Engineer: The target is a glyoxalase superfamily enzyme, possibly 3-demethylubiquinone-9 3-methyltransferase or one domain of it: MQKITPFLWFDDNAEEAVAFYRTLFKDSCVDSVMPGSGGKAMGLSFTLEGQSFMALNGGPVYQLTPAFSMYVNCETQEEVDRYWSALGEGGKEQRCGWLVDRFGLSWQIIPKSLSAMLQDSDCVRAARVMQAMMTMGRIDIAALQAAFDGA

The starting design is a 90-residue minibinder: SIKKRKKEMKELIKILIKIIERIESLDDDDEEDLRLKYSLRPLPGMQKWAKNILKQIDEFLEEFKDSDFKEELAQLKTIKKSIKKIFGMQ

What does the site look like?

Analyst: The structures and binding effects here are all predictions, not experimental findings. Binder helix 1 lays L12, I15, I19 and I23 along the target helix running from C123 to M134. On helix 2, binder E32 and D33 pair with target K92 and R95, while R35 and S39 rest against target W98. Binder L43, in a loop, and M46 and W49, on helix 3, cover a hydrophobic patch that includes target I110, L118, M130 and M133.

Engineer: Is I23F with L36M a gain-of-affinity change?

Analyst: No, predicted affinity is about unchanged, so the starting design remains the current lead. On helix 1, F23 meets target M134 as isoleucine does. On helix 2, M36 keeps target R95 and C96 and also reaches M134, while binder E32 stops packing against target K92. The extra hydrophobic reach brings no evident benefit.

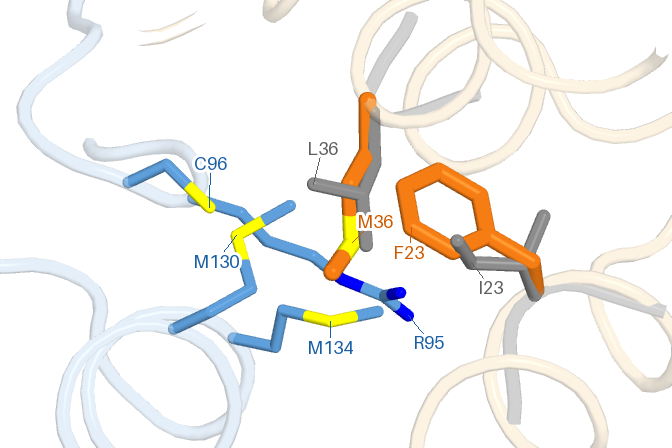
Binder L36M and I23F near target R95, C96, M130 and M134, with old side chains gray, new ones orange and target residues blue. These views use one predicted model apiece and draw its polar contacts as dashes; the text counts only contacts that most of the models share.

Engineer: Were the binder to carry L12E and L26V, how would it fare?

Analyst: Likely far worse than the current lead. Before the change, L12 on helix 1 sits against target C123 and V124, and loop residue L26 only grazes target R95. The variant cannot be placed reliably, so its contacts are unknown. Putting a charge against a nonpolar surface is a plausible cause, though L26V may contribute.

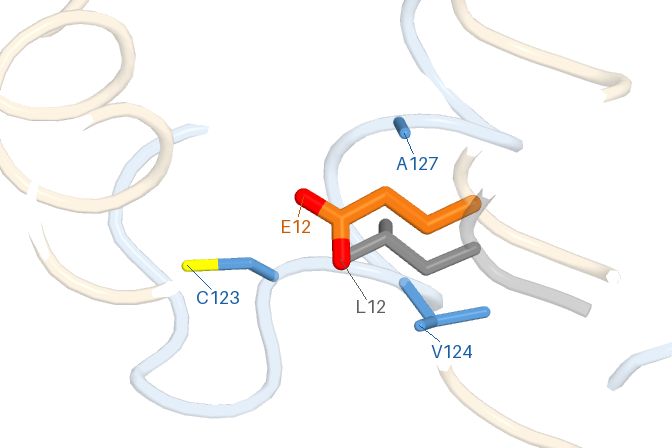
Binder L12E with target C123, V124 and A127.

Engineer: After R22K and L36A, does it bind more or less avidly?

Analyst: Apparently neither; predicted binding looks unchanged, and neither mutation is kept. Like the arginine, K22 on helix 1 touches target M134 and holds a positive charge near target R95. A36 retains R95 but loses target C96, which suggests that contact is dispensable.

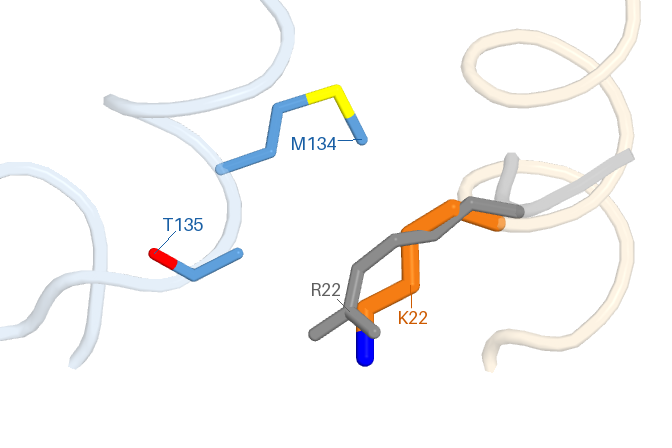
Binder R22K beside target M134 and T135.

Engineer: Do R35L and K48Q raise affinity?

Analyst: Yes, predicted affinity improves, and this variant becomes the current lead. On helix 2, L35 stays against target Q94 and W98, giving up arginine's hydrogen bond to Q94 and its contact with P66. On helix 3, Q48 meets target Q119 as lysine does. Binder E32 gains a salt bridge to target R95. Shedding positive charge near that basic stretch may help, but the two mutations cannot be credited separately.

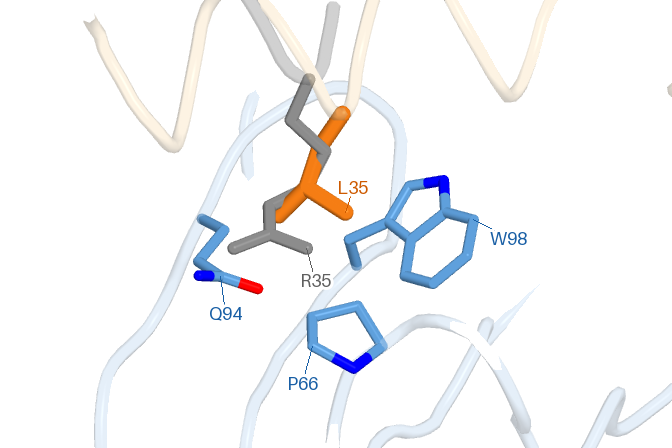
Binder R35L among target P66, Q94 and W98.

Engineer: How would a variant with K3E and M46A fare?

Analyst: Likely on par with the current lead, which stays. Position 3 on helix 1 has no lasting target contact either way. On helix 3, A46 only brushes target L118 and M130, where methionine packs. Binder L43 picks up target L114, and binder L40 loses target M130. The methionine seems less necessary than its placement suggests.

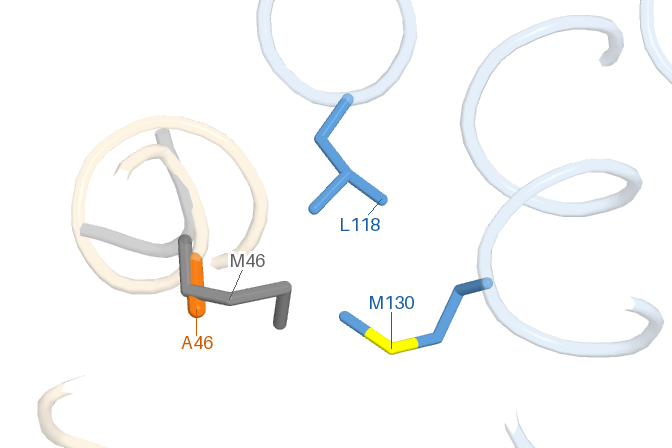
Binder M46A facing target L118 and M130.

Engineer: With I15Y and I19V, is binding more or less avid?

Analyst: Less avid, the prediction says, so both are dropped. These helix 1 positions keep their target partners: A127, R128 and Q131 for Y15, and M130, Q131 and M134 for V19. Despite some new contacts elsewhere, binder E11 loses its salt bridge to target R128, and binder W49 loses target A127. A larger side chain beside a smaller one may shift how the helix sits.

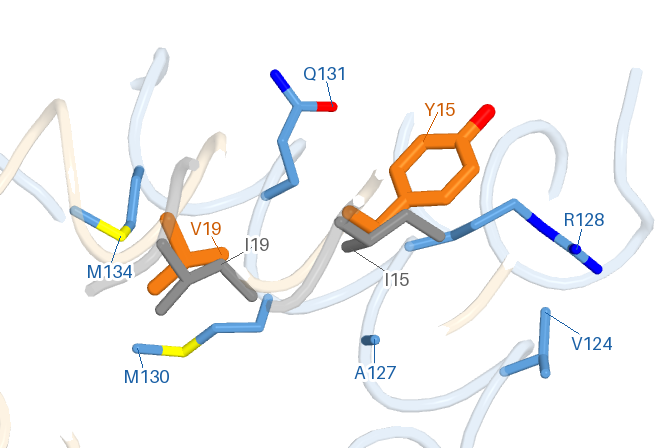
Binder I15Y and I19V along target A127, R128, M130, Q131 and M134.

Engineer: Is K18D with L34Y a gain in affinity?

Analyst: Yes, computed affinity improves, and both join the current lead. On helix 1, lysine hardly reaches target Q131, whereas D18 hydrogen-bonds to it. Position 34 on helix 2 makes no stable contact before or after. Target R95 loses both the nearby like charge of binder R22 and the bridge from binder E32. The new hydrogen bond is a reasonable explanation, although it is not isolated.

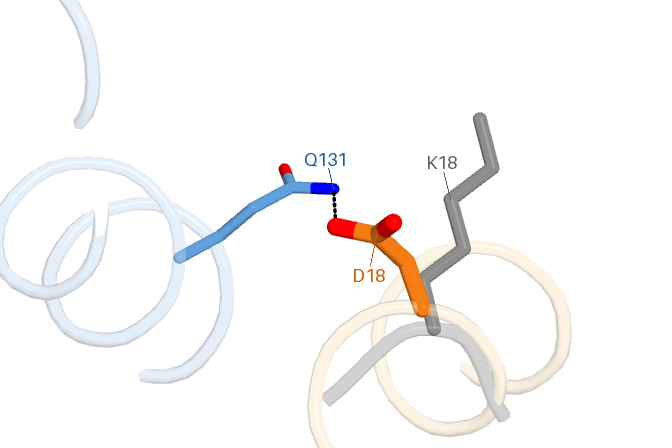
Binder K18D next to target Q131.

Engineer: Were it to carry L35Y and L36E, how would it compare?

Analyst: Likely worse, so the current lead stands. There, binder L35 now lies against target P66 and W98; Y35 keeps P66 but trades W98 for Q94. E36 replaces leucine's packing against target R95 and C96 with a salt bridge to R95, and binder E32 loses its backbone hydrogen bond to R95. The new charge pair apparently cannot repay the lost packing.

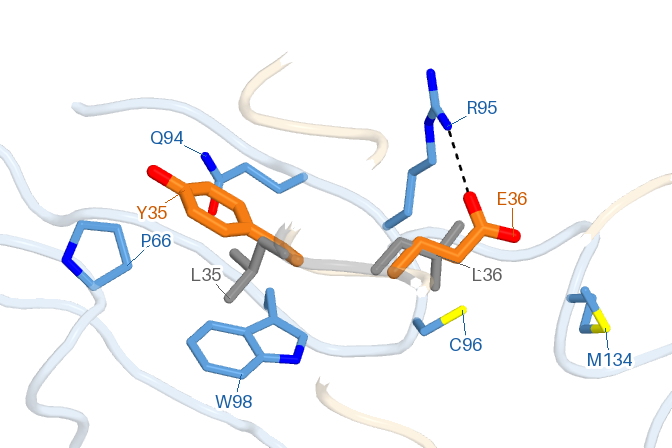
Binder L35Y and L36E with target P66, Q94, R95, C96 and W98.

Engineer: After D33Q and Q48Y, does it bind more or less avidly?

Analyst: Less avidly, by prediction, and neither is retained. Neutral Q33 on helix 2 forfeits the salt bridge to target R95, and neighboring E32 loses its hold on target K92 and R95. Y48 still touches target Q119. Weaker charge pairing could be responsible, as could the tyrosine.

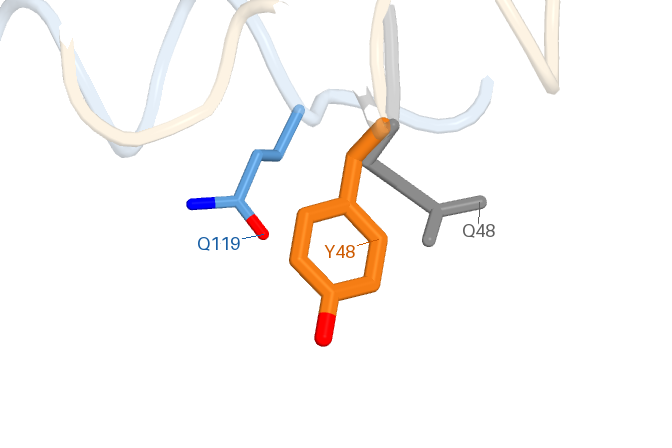
Binder Q48Y beside target Q119.

Engineer: Do L12I and E32M improve affinity?

Analyst: No, they reduce predicted affinity and are set aside. I12 keeps target V124 and adds C123. M32 lies against target Q94 and R95, but lacks glutamate's salt bridge to K92 and backbone hydrogen bond to R95. Binder L35 also loses target P66. This basic stretch probably prefers an acidic partner, though L12I may share the blame.

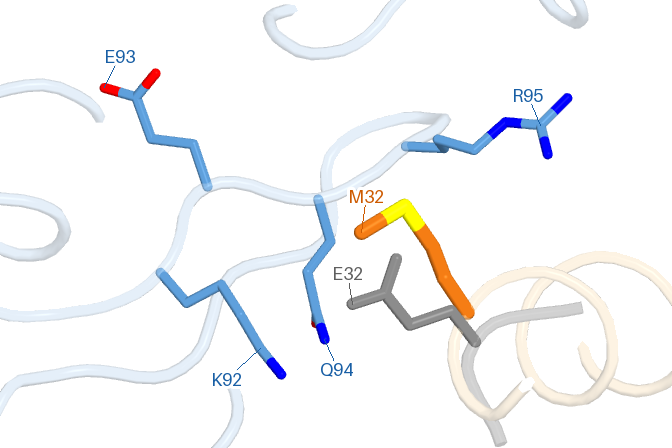
Binder E32M along target K92, E93, Q94 and R95.

Engineer: How would the binder fare with I19L and L35F?

Analyst: Likely far worse than the current lead, which stays. L19 keeps target M130 but exchanges Q131 for M134, while F35 still meets target P66 and W98. Binder E32 loses its bonds to target K92 and R95, and binder S39 loses its hydrogen bond to W98. Both mutations preserve hydrophobicity, so altered shape may be disturbing the polar contacts.

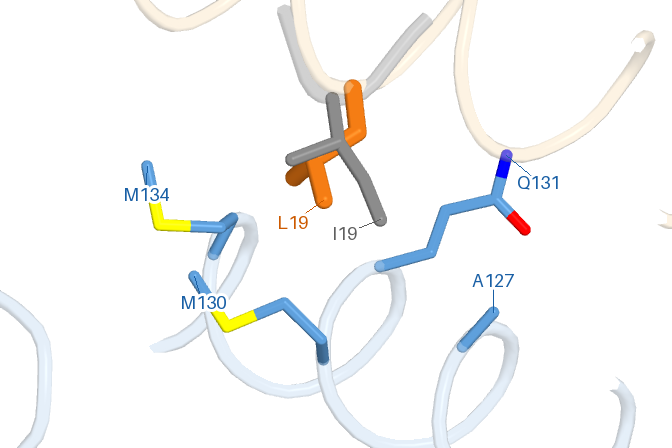
Binder I19L with target A127, M130, Q131 and M134.

Engineer: With D33Q and L43W, is binding more or less avid?

Analyst: Apparently neither; modelled binding is about the same, and the pair is not kept. Loop residue L43 touches target M133, while W43 also reaches Y71, C96, I110 and L114 and hydrogen-bonds to Q108. Q33 again loses the bridge to target R95. A gain from tryptophan may offset that loss, or both mutations may matter little.

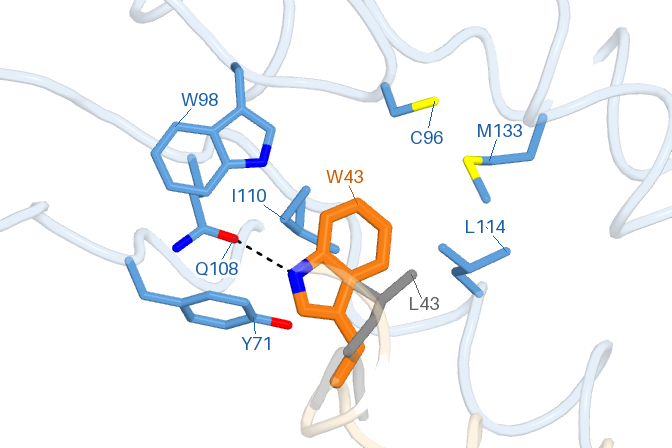
Binder L43W among target Y71, C96, Q108, I110, L114 and M133.

Engineer: Is L36I with P42A a gain-of-affinity change?

Analyst: Yes, predicted affinity improves, making this the current lead. I36 keeps target R95 and swaps C96 for W98. Binder E32 regains its salt bridge to R95 and packs against target Q94 and R95 instead of K92. Position 42 on helix 2 has no steady contact in either form. Isoleucine's branching may fit better, or alanine may suit the helix better than proline.

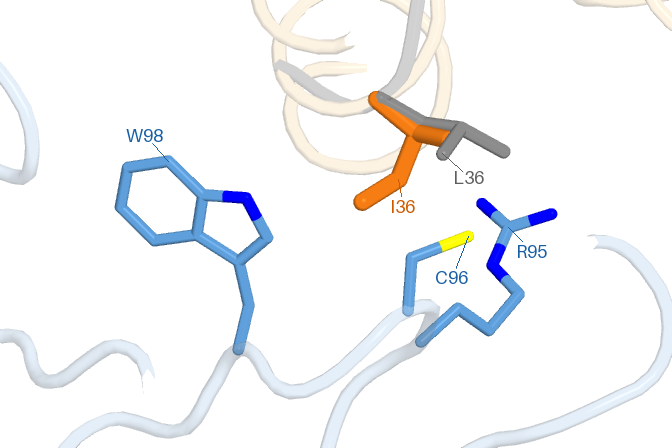
Binder L36I near target R95, C96 and W98.

Engineer: Were it to carry S39V and Q48S, how would it do?

Analyst: Likely worse, so both are discarded. On helix 2, V39 still touches target W98 but has no hydroxyl to keep serine's hydrogen bond. S48 adds a hydrogen bond to target Q119, yet binder I36 loses W98 and binder L43 loses target I110. A small polar residue may fit best at 39, though the pair leaves that uncertain.

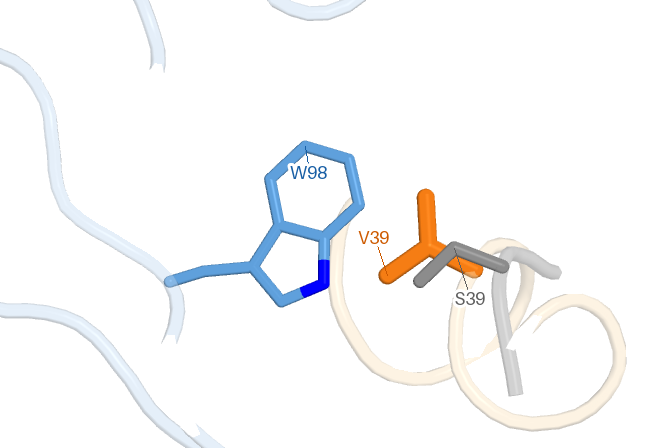
Binder S39V beside target W98.

Engineer: After E8Y and D18Q, does it bind more or less avidly?

Analyst: Neither, it seems; predicted binding looks unchanged, and the current lead holds. On helix 1, Y8 keeps target V124 and adds hydrogen bonds to D122 and the backbone of C123 and V124. Q18 preserves the hydrogen bond to target Q131, suggesting that a charge is not required there. The contacts do not explain why the added bonds bring no gain.

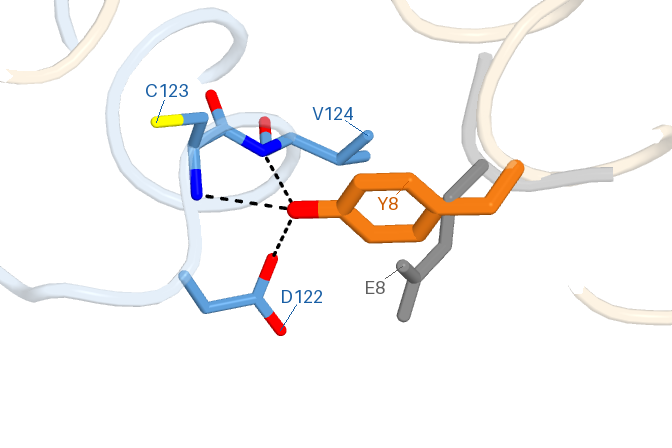
Binder E8Y with target D122, C123 and V124.

Engineer: Which design comes out best overall?

Analyst: The one carrying K18D, L34Y, R35L, L36I, P42A and K48Q, predicted to bind far better than the start, with a confidently modelled interface: SIKKRKKEMKELIKILIDIIERIESLDDDDEEDYLIKYSLRALPGMQQWAKNILKQIDEFLEEFKDSDFKEELAQLKTIKKSIKKIFGMQ

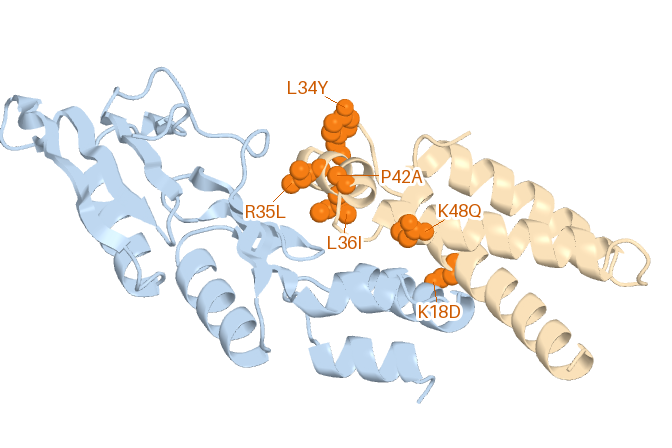
The whole final complex, with the target pale blue, the binder pale orange and side chains that differ from the start as orange spheres.

Engineer: What does this target want from a binder?

Analyst: The mutations come in pairs, so preferences at single positions are inferences. On helix 1, the predictions favor nonpolar L12, isoleucines at 15 and 19, E11 paired with target R128, and a residue at 18 that can hydrogen-bond to target Q131. On helix 2, they favor acids at 32 and, less certainly, 33, facing target K92 and R95, with aliphatic L35 and I36 and small, polar S39 around target W98. Binder L43 and W49 cover the hydrophobic patch, though W49 is never varied, and Q48 meets target Q119.

The predictions argue against a charge at 12, an acid at 36, removing the acid at 32, aromatics at 15 or 35, and reshaping 19. They favor side chains that fit while preserving the surrounding polar bonds over those that merely add contacts.